# Loop replacements in a nanobody designed against a DUF982 protein

The target was a DUF982 domain-containing protein from *Mesorhizobium*.

Target sequence: MAKRTWFYPEVRLLLGRERINVNSLEQAAQILMSDDWPLHDRTCEHAAEMLVKALLGDVDVVEARRAFEAAAKEARILVR

Starting nanobody sequence: QVQLQESGGGLVQAGGSLRLSCTASGRTFNILKRGWFRQAPGKEREFVATVRMINGKTDYADSVKGRFTISRDNAKNTVYLQMNSLKPEDTAVYYCAAGLSFYSNSAERFAYWGQGTQVTVSS

This is the structural model for those sequences.
């Protein structure tokens, strides 16, 4: 059975004018790594590593979600 | 899951330039670092250059600093190695590599490898 790669609650983003709801590690990594992500600072680098580690099974999905949420907050795109 | 394909190798005179390309296909979303390694006959594979996919930060082996430049084109899933002021000692098979960690530039940290492209620098 494949390892769980989804999380709840979803992380909600406002990326430009577009609202995006993120509930999977793969989706989170794709968005975070994209040129559309507004700020690729140290918090973003940490989140990228956590997401990849979670996809490999080395880190809990909840911890990766937390890191992703923190990166969205630093980038000022996190919405309630 | 990820396939890497190098191109652009060949024969060039010392002092010349060459540009290598490495195109990635497949599920590339978790690739955090891409880079180039090279291996001359009878020698161990050595680190040449890397770029972090998230912010474009680069790192180079001392032997190539100032002469080689790694760059990326995210739209094409491609990294390049611009090699200037080539020397006979740059002769090697050049391999592109992709890693799942920022942690180090050692070869064992890279999960995916191309088949290699020959670069030959004549004196």
């Amino acid at each position: 059975m494949a390892k769980r790669t989804w999380f709840y609650p979803e992380v909600r983003l406002l990326l430009g004018r577009e609202r995006i709801n993120v509930n999977s590690l793969e989706q989170a990594a794709q968005i975070l790594m994209s040129d559309d992500w507004p700020l690729h600072d140290r918090t973003c680098e940490h989140a990228a590593e956590m997401l990849v580690k979670a996809l490999l099974g080395d880190v809990d999905v909840v911890e990766a979600r937390r890191a992703f949420e923190a990166a969205a907050k630093e980038a000022r795109i996190l919405v309630r | 899951q990820v396939q890497l394909q190098e191109s652009g190798g060949g024969l060039v005179q010392a002092g010349g330039s060459l540009r290598l390309s490495c195109t990635a296909s497949g599920r590339t979303f978790n690739i955090l670092k891409r880079g180039w390694f090279r291996q001359a006959p009878g020698k161990e594979r050595e680190f040449v250059a890397t770029v972090r996919m998230i912010n474009g930060k680069t790192d180079y082996a001392d032997s190539v600093k100032g002469r080689f430049t790694i760059s990326r084109d995210n739209a094409k899933n491609t990294v390049y190695l611009q090699m200037n002021s080539l020397k006979p000692e740059d002769t090697a098979v050049y391999y592109c590599a992709a890693g799942l960690s920022f942690y180090s530039n050692s070869a064992e940290r890279f999960a995916y490898w191309g088949q290699g492209t020959q670069v030959t620098v004549s004196s």

Binding was never measured, and every structure and outcome described here is a computed prediction.

## The three CDR loops

In the first step, under N55K/F102R (residues numbered sequentially along each chain), interaction with the target was predicted to be disfavoured. The comparison was with the starting design, which served as the reference, meaning the best design so far. The replacements added positive charge to CDR2 and CDR3. Neither design could be placed reliably on the target, so no contact explained the result, and both replacements were dropped.

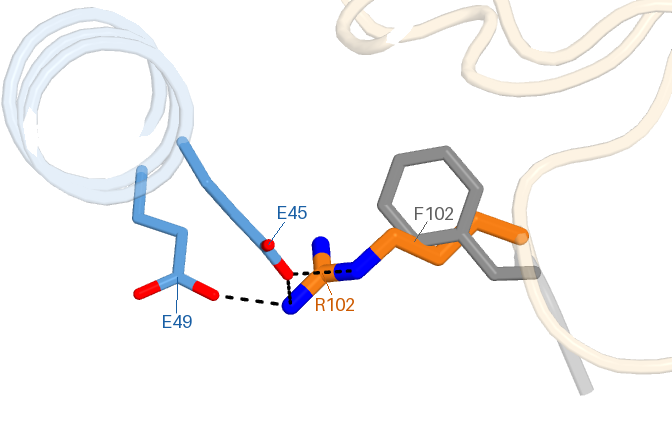
F102R near target Glu45 and Glu49, with the old binder laid onto the new pose, the old side chain in gray, the new one in orange and target residues in blue. Each close-up shows one of several predicted models, with close polar atoms joined by dashes; the discussion ignores those that don't recur across predictions.

Against the reference, R27Y/L32V likely lost on predicted binding. Both replacements lay in CDR1, one exchanging a positive charge for an aromatic ring and the other shortening an aliphatic side chain. The binding geometry remained uncertain and the loss could not be assigned to either, so the binder kept Arg27 and Leu32.

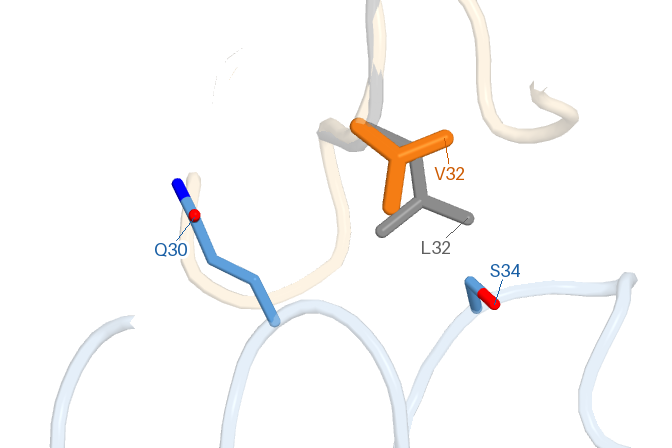
L32V near target Gln30 and Ser34, with the old binder superimposed on the new pose.

L100N appeared detrimental to modelled binding. It put a polar amide in place of a hydrophobic CDR3 side chain of similar size. Nonpolar character may therefore have been useful here, although there was no trustworthy complex in which to check this. The binder retained Leu100.

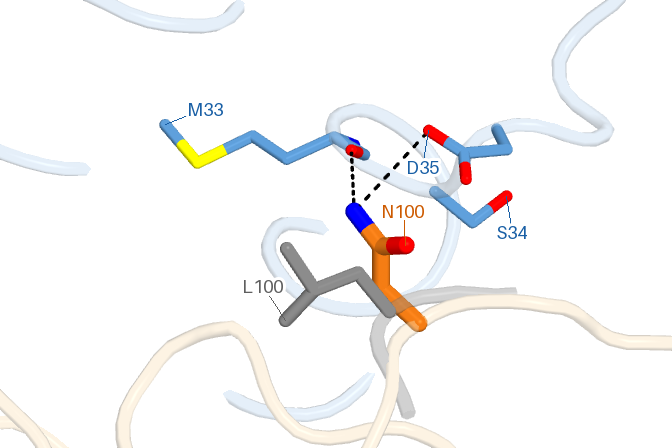
L100N near target Met33, Ser34 and Asp35, with the old binder overlaid on the new pose.

With F29S/R52Y in place, the target was predicted to be engaged worse than by the reference. CDR1 gave up an aromatic ring, while CDR2 gained one at the expense of a positive charge. Again no dependable arrangement of the two proteins emerged to account for the result, and the starting design stayed.

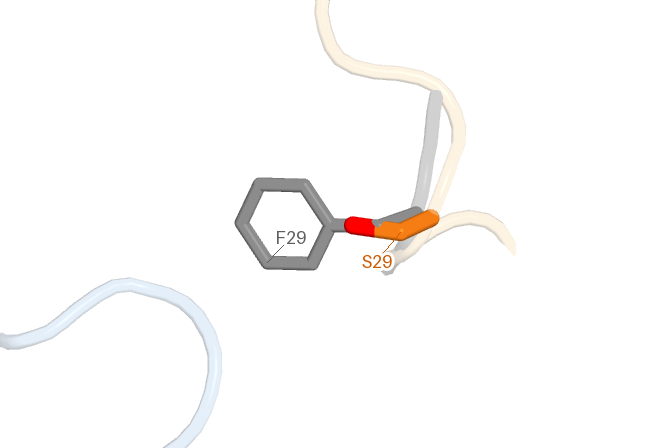
F29S, with the old binder laid onto the new pose and no target residue close enough to be drawn.

Scoring N30L suggested better predicted binding. The nanobody now took up a defined position, in which Leu30 of CDR1 rested against Leu55 on a target helix. Leucine can cover an exposed hydrophobic side chain without the cost of burying an amide, which may explain its advantage over asparagine. The N30L design became the reference.

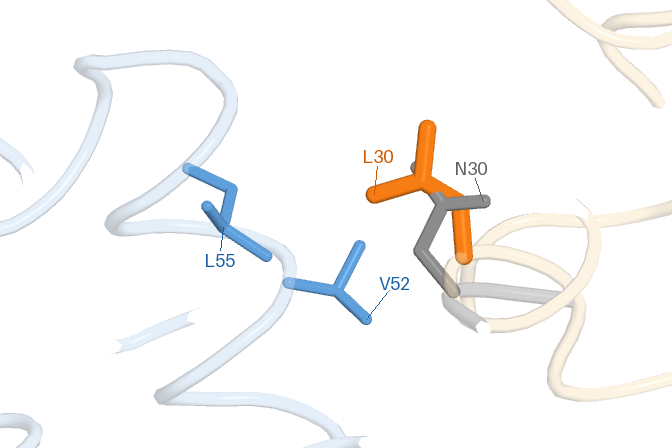
N30L beside target Val52 and Leu55.

## CDR3 and CDR1 along the target helices

Under F102L, interaction with the target was predicted to be essentially unaffected. Like the phenylalanine before it, Leu102 of CDR3 lay against target Glu45 and Glu49 and made a backbone hydrogen bond to Glu49. Elsewhere, binder Arg27 gained a salt bridge to target Glu26 and binder Ile54 reached target Leu32, without net benefit. The aromatic ring seemed dispensable, but the reference was left as it was.

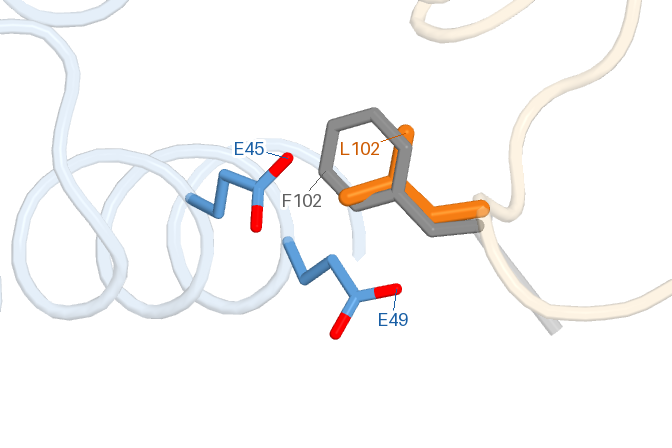
F102L beside target Glu45 and Glu49.

Against the reference, S101V likely tied on predicted binding. Ser101 of CDR3 only grazed target Glu49, and valine did the same. A side chain so marginal to the interface presumably had little to gain from becoming hydrophobic, and the serine was kept.

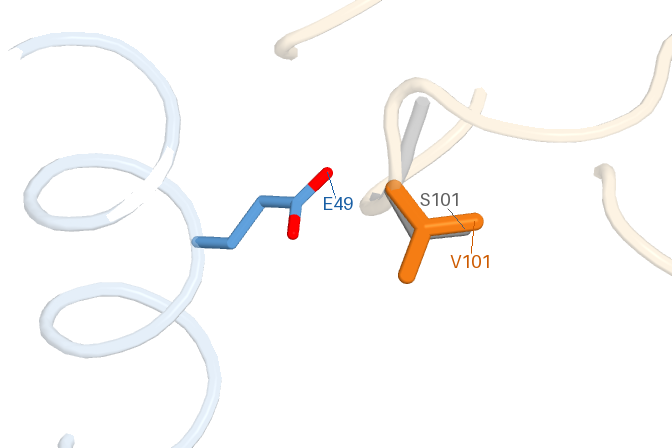
S101V with target Glu49.

F29N appeared inconsequential for computed binding. Phe29 of CDR1 had covered target Glu26, Gln30 and Leu55, whereas asparagine merely brushed target Val52. The hydrogen bond from binder Asn55 to target Glu45 also disappeared. Binder Leu30, however, gained packing against target Val52 and Leu56, which may have offset these losses. The replacement was not carried forward.

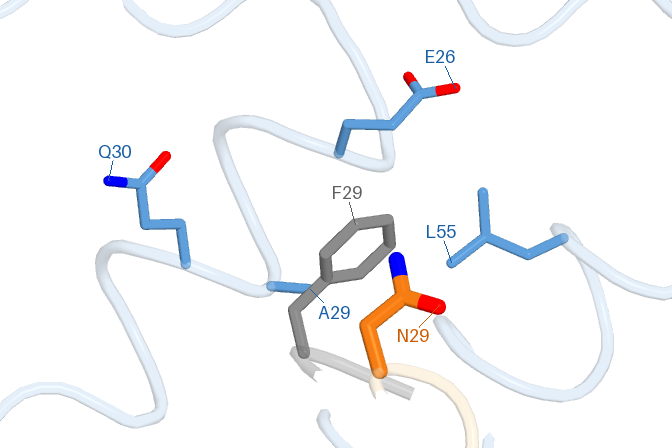
F29N among target Glu26, Ala29, Gln30 and Leu55.

## CDR2 and CDR1, from target Glu45 to Leu55

With N55K in place, the target was predicted to be engaged about as well as by the reference. Asn55 of CDR2 had formed a hydrogen bond to target Glu45, and lysine instead leaned on target His40, while binder Ile54 lost contact with target Cys44. Despite the acidic residues nearby, the lysine formed no salt bridge. The exchange of contacts was apparently even, and the reference did not change.

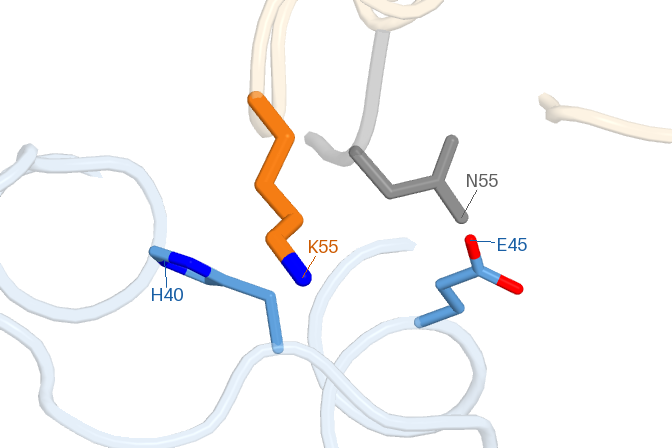
N55K near target His40 and Glu45.

Scoring L30W/M53I suggested poorer predicted binding. In the reference, Leu30 of CDR1 had packed against target Leu55 and Met53 of CDR2 had only skimmed target Met33. After the replacements, the complex could no longer be modelled with confidence. Tryptophan may have been too bulky for the site that leucine occupied, but an effect of the branched isoleucine on CDR2 could not be excluded. Both were discarded.

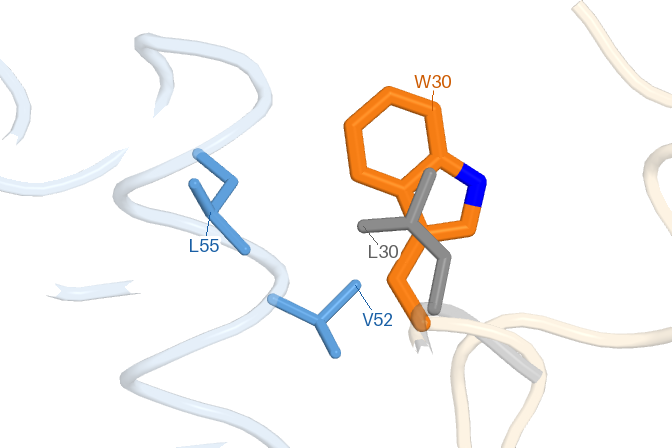
L30W beside target Val52 and Leu55.

Under N55R, interaction with the target was predicted to be favoured. In place of the asparagine's hydrogen bond, Arg55 of CDR2 lay along target Asp41, Arg42 and Glu45. Binder Phe29 also reached target Ala29, binder Ile54 reached target Ala48, and framework Asn74 formed a hydrogen bond to target Asp35. The backbone hydrogen bond between binder Phe102 and target Glu49 was lost.

The new arginine made no salt bridge and sat close to the like charge of target Arg42. Since lysine had brought no gain, the benefit more plausibly came from broader packing and the accompanying adjustments than from positive charge. N55R joined N30L in the reference.

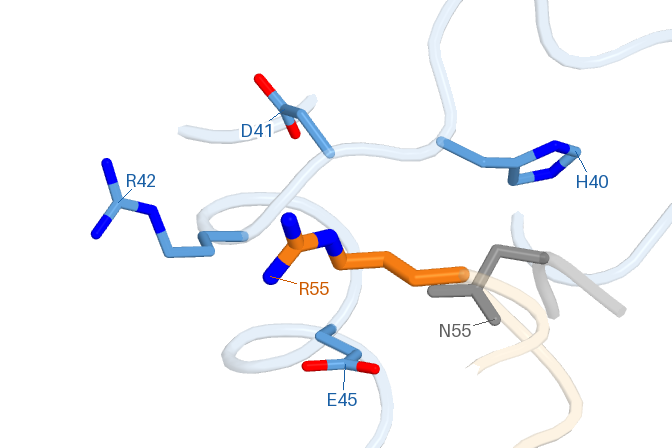
N55R among target His40, Asp41, Arg42 and Glu45.

Against this reference, R52Y likely lost on predicted binding. Arg52 of CDR2 had formed a salt bridge with target Glu45, whereas tyrosine found no consistent partner. This step isolated a replacement earlier paired with F29S, and it implied that the charge pair contributed something a neutral ring could not. The arginine was retained.

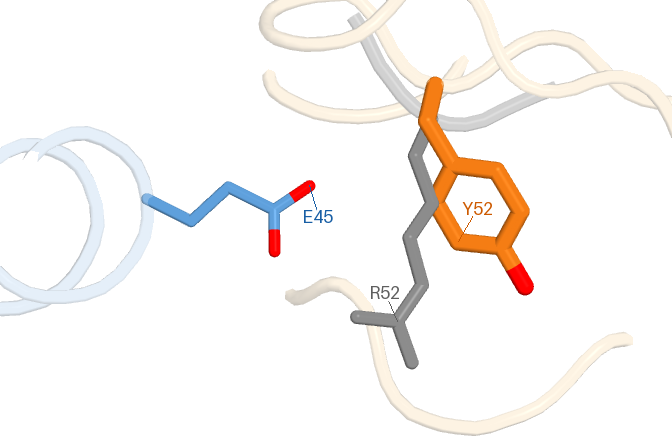
R52Y with target Glu45.

F29L/I54F appeared detrimental to modelled binding. In CDR1, Leu29 kept the phenylalanine's contacts with target Ala29 and Gln30 but lost Glu26 and Leu55. In CDR2, Phe54 still met target Met33, Cys44, Glu45 and Ala48 but no longer His40. Binder Arg55 shifted from target Asp41 and Arg42 to His40, and binder Leu30 picked up target Val52 and Leu56. A ring at position 54 may have displaced its neighbour, though reduced coverage at position 29 was also a possible cause. Neither replacement was kept.

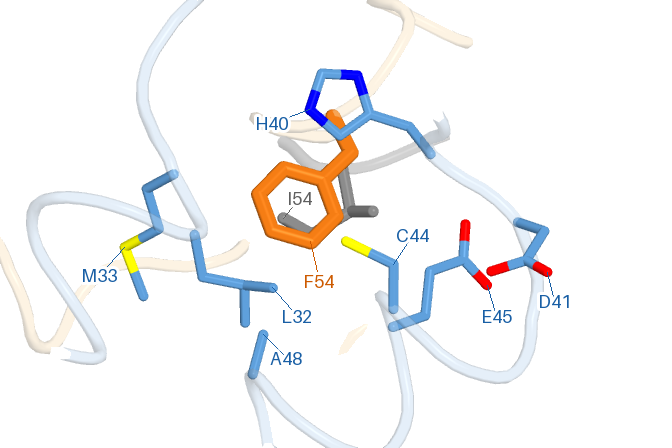
I54F among target residues including Met33, His40, Cys44, Glu45 and Ala48.

## CDR2 and CDR3 at target Glu45 and Glu49

With I54V/F102L in place, the target was predicted to be engaged better than by the reference. Val54 of CDR2 preserved the isoleucine's contacts with target Met33, His40, Cys44 and Glu45 but fell short of Ala48. Leu102 of CDR3 rested on target Glu45 and Glu49, as phenylalanine had. Binder Leu32 lost contact with target Met33, and binder Tyr103 with target Glu49.

These losses did not explain the improvement. The earlier neutrality of F102L hinted that the smaller valine fitted more easily, but that result came from a different reference and left the credit unresolved. Both replacements were carried forward.

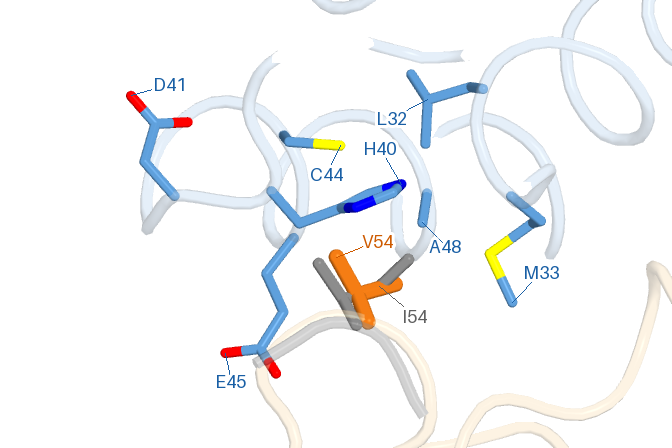
I54V among target residues including Met33, His40, Cys44, Glu45 and Ala48.

Scoring R52D/L102F suggested poorer predicted binding. Aspartate at CDR2 position 52 turned the salt bridge with target Glu45 into a close approach of two negative charges. Phe102 in CDR3 touched the same target glutamates as leucine, while binder Leu32 regained target Met33 and binder Arg55 stopped packing against target Arg42. Loss of the charge pair was a plausible cause and agreed with R52Y, although the return to phenylalanine could have contributed. The reference was unchanged.

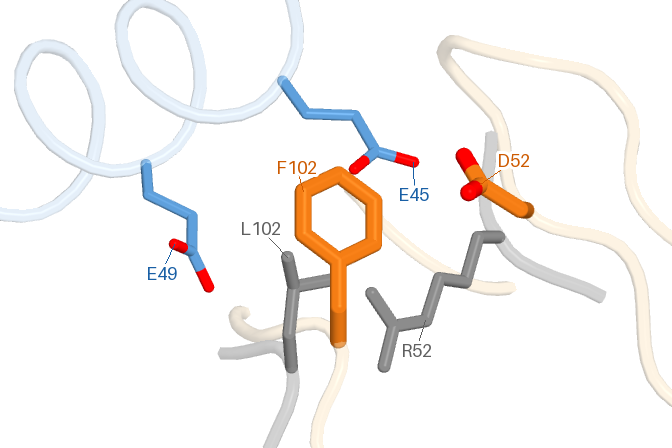
R52D/L102F beside target Glu45 and Glu49.

## CDR1 and CDR2 around target Met33

Under F29Y/R55V, interaction with the target was predicted to be favoured. Tyr29 of CDR1 kept the ring's packing against target Glu26, Ala29 and Gln30, exchanged Leu55 for Met33, and added a hydrogen bond to Glu26. Val55 of CDR2 stayed against target Asp41 and Glu45 but no longer met Arg42. Binder Arg27 gained a salt bridge to target Glu26, whereas binder Leu30 left target Leu55 and binder Asn74 lost its bond to target Asp35.

Either the new polar contacts at target Glu26 or relief of the repulsion at target Arg42 could have accounted for the gain, and this step did not separate them. The pair entered the reference.

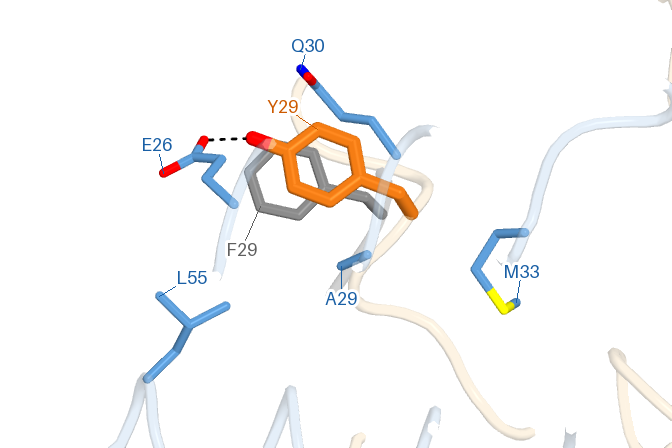
F29Y among target Glu26, Ala29, Gln30, Met33 and Leu55.

Against that reference, V54L likely lost on predicted binding, and by a wide margin. Leu54 of CDR2 touched target Met33, His40, Cys44 and Glu45 just as valine had, so its partners did not explain the loss. Shape may have mattered, since leucine is longer than valine and branches further from the backbone than either valine or isoleucine. Valine was retained.

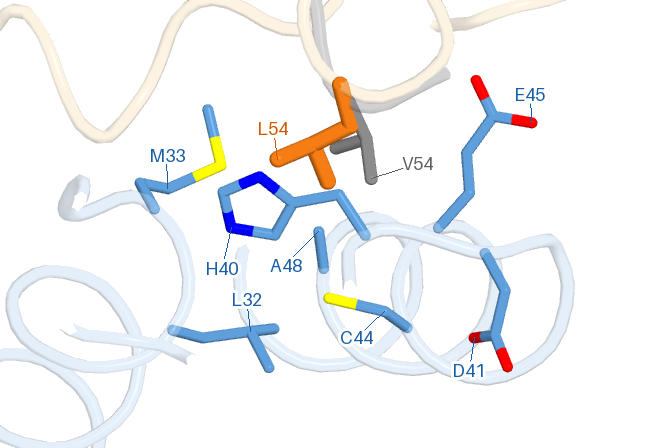
V54L among target residues including Met33, His40, Cys44 and Glu45.

## The interface as a whole

The best design overall carried F29Y/N30L/I54V/N55V/F102L relative to the start. It was predicted to bind far better than the starting nanobody, and its interface was modelled with confidence.

Final sequence: QVQLQESGGGLVQAGGSLRLSCTASGRTYLILKRGWFRQAPGKEREFVATVRMVVGKTDYADSVKGRFTISRDNAKNTVYLQMNSLKPEDTAVYYCAAGLSLYSNSAERFAYWGQGTQVTVSS

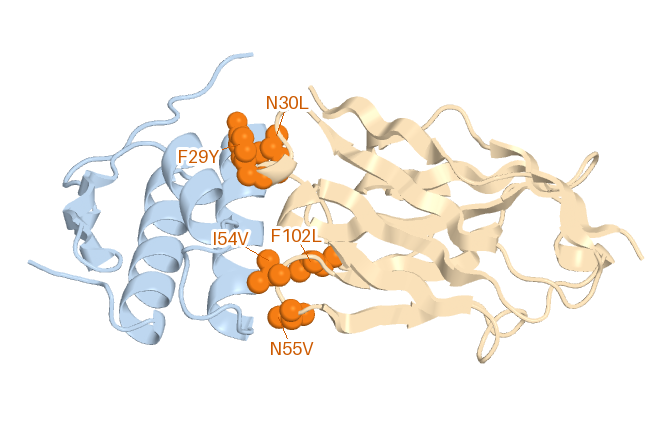
The whole final complex, with the target in pale blue, the binder in pale orange and the side chains that differ from the start as orange spheres.

The predictions favoured a binder that combined nonpolar packing with specific partners for two target glutamates. Target Glu45 paired with binder Arg52, and every variant that removed this arginine fared worse. Target Glu26 took a salt bridge from binder Arg27 and a hydrogen bond from binder Tyr29, although the tyrosine was never tested alone.

Aliphatic side chains supplied much of the remaining interface. Binder Val54 sat among target Met33, His40, Cys44 and Glu45, binder Leu32 covered target Ala48, Glu49 and Val52, and binder Leu100 met target Leu56. Leucine was also favoured at binder position 30, where it first gave a defined complex, even though its contact with target Leu55 did not persist. Binder position 55 seemed to call for packing against target Asp41 and Glu45 without needing a charge, while position 101 accepted serine or valine and position 102 leucine or phenylalanine.

Above all, the predictions disfavoured leucine in place of the compact valine at binder position 54. They also argued against asparagine at position 100 and against a neutral ring or an acid facing target Glu45 from position 52. The evidence against that acid, as against tryptophan at position 30 and phenylalanine at position 54, came only from paired replacements and was correspondingly less certain.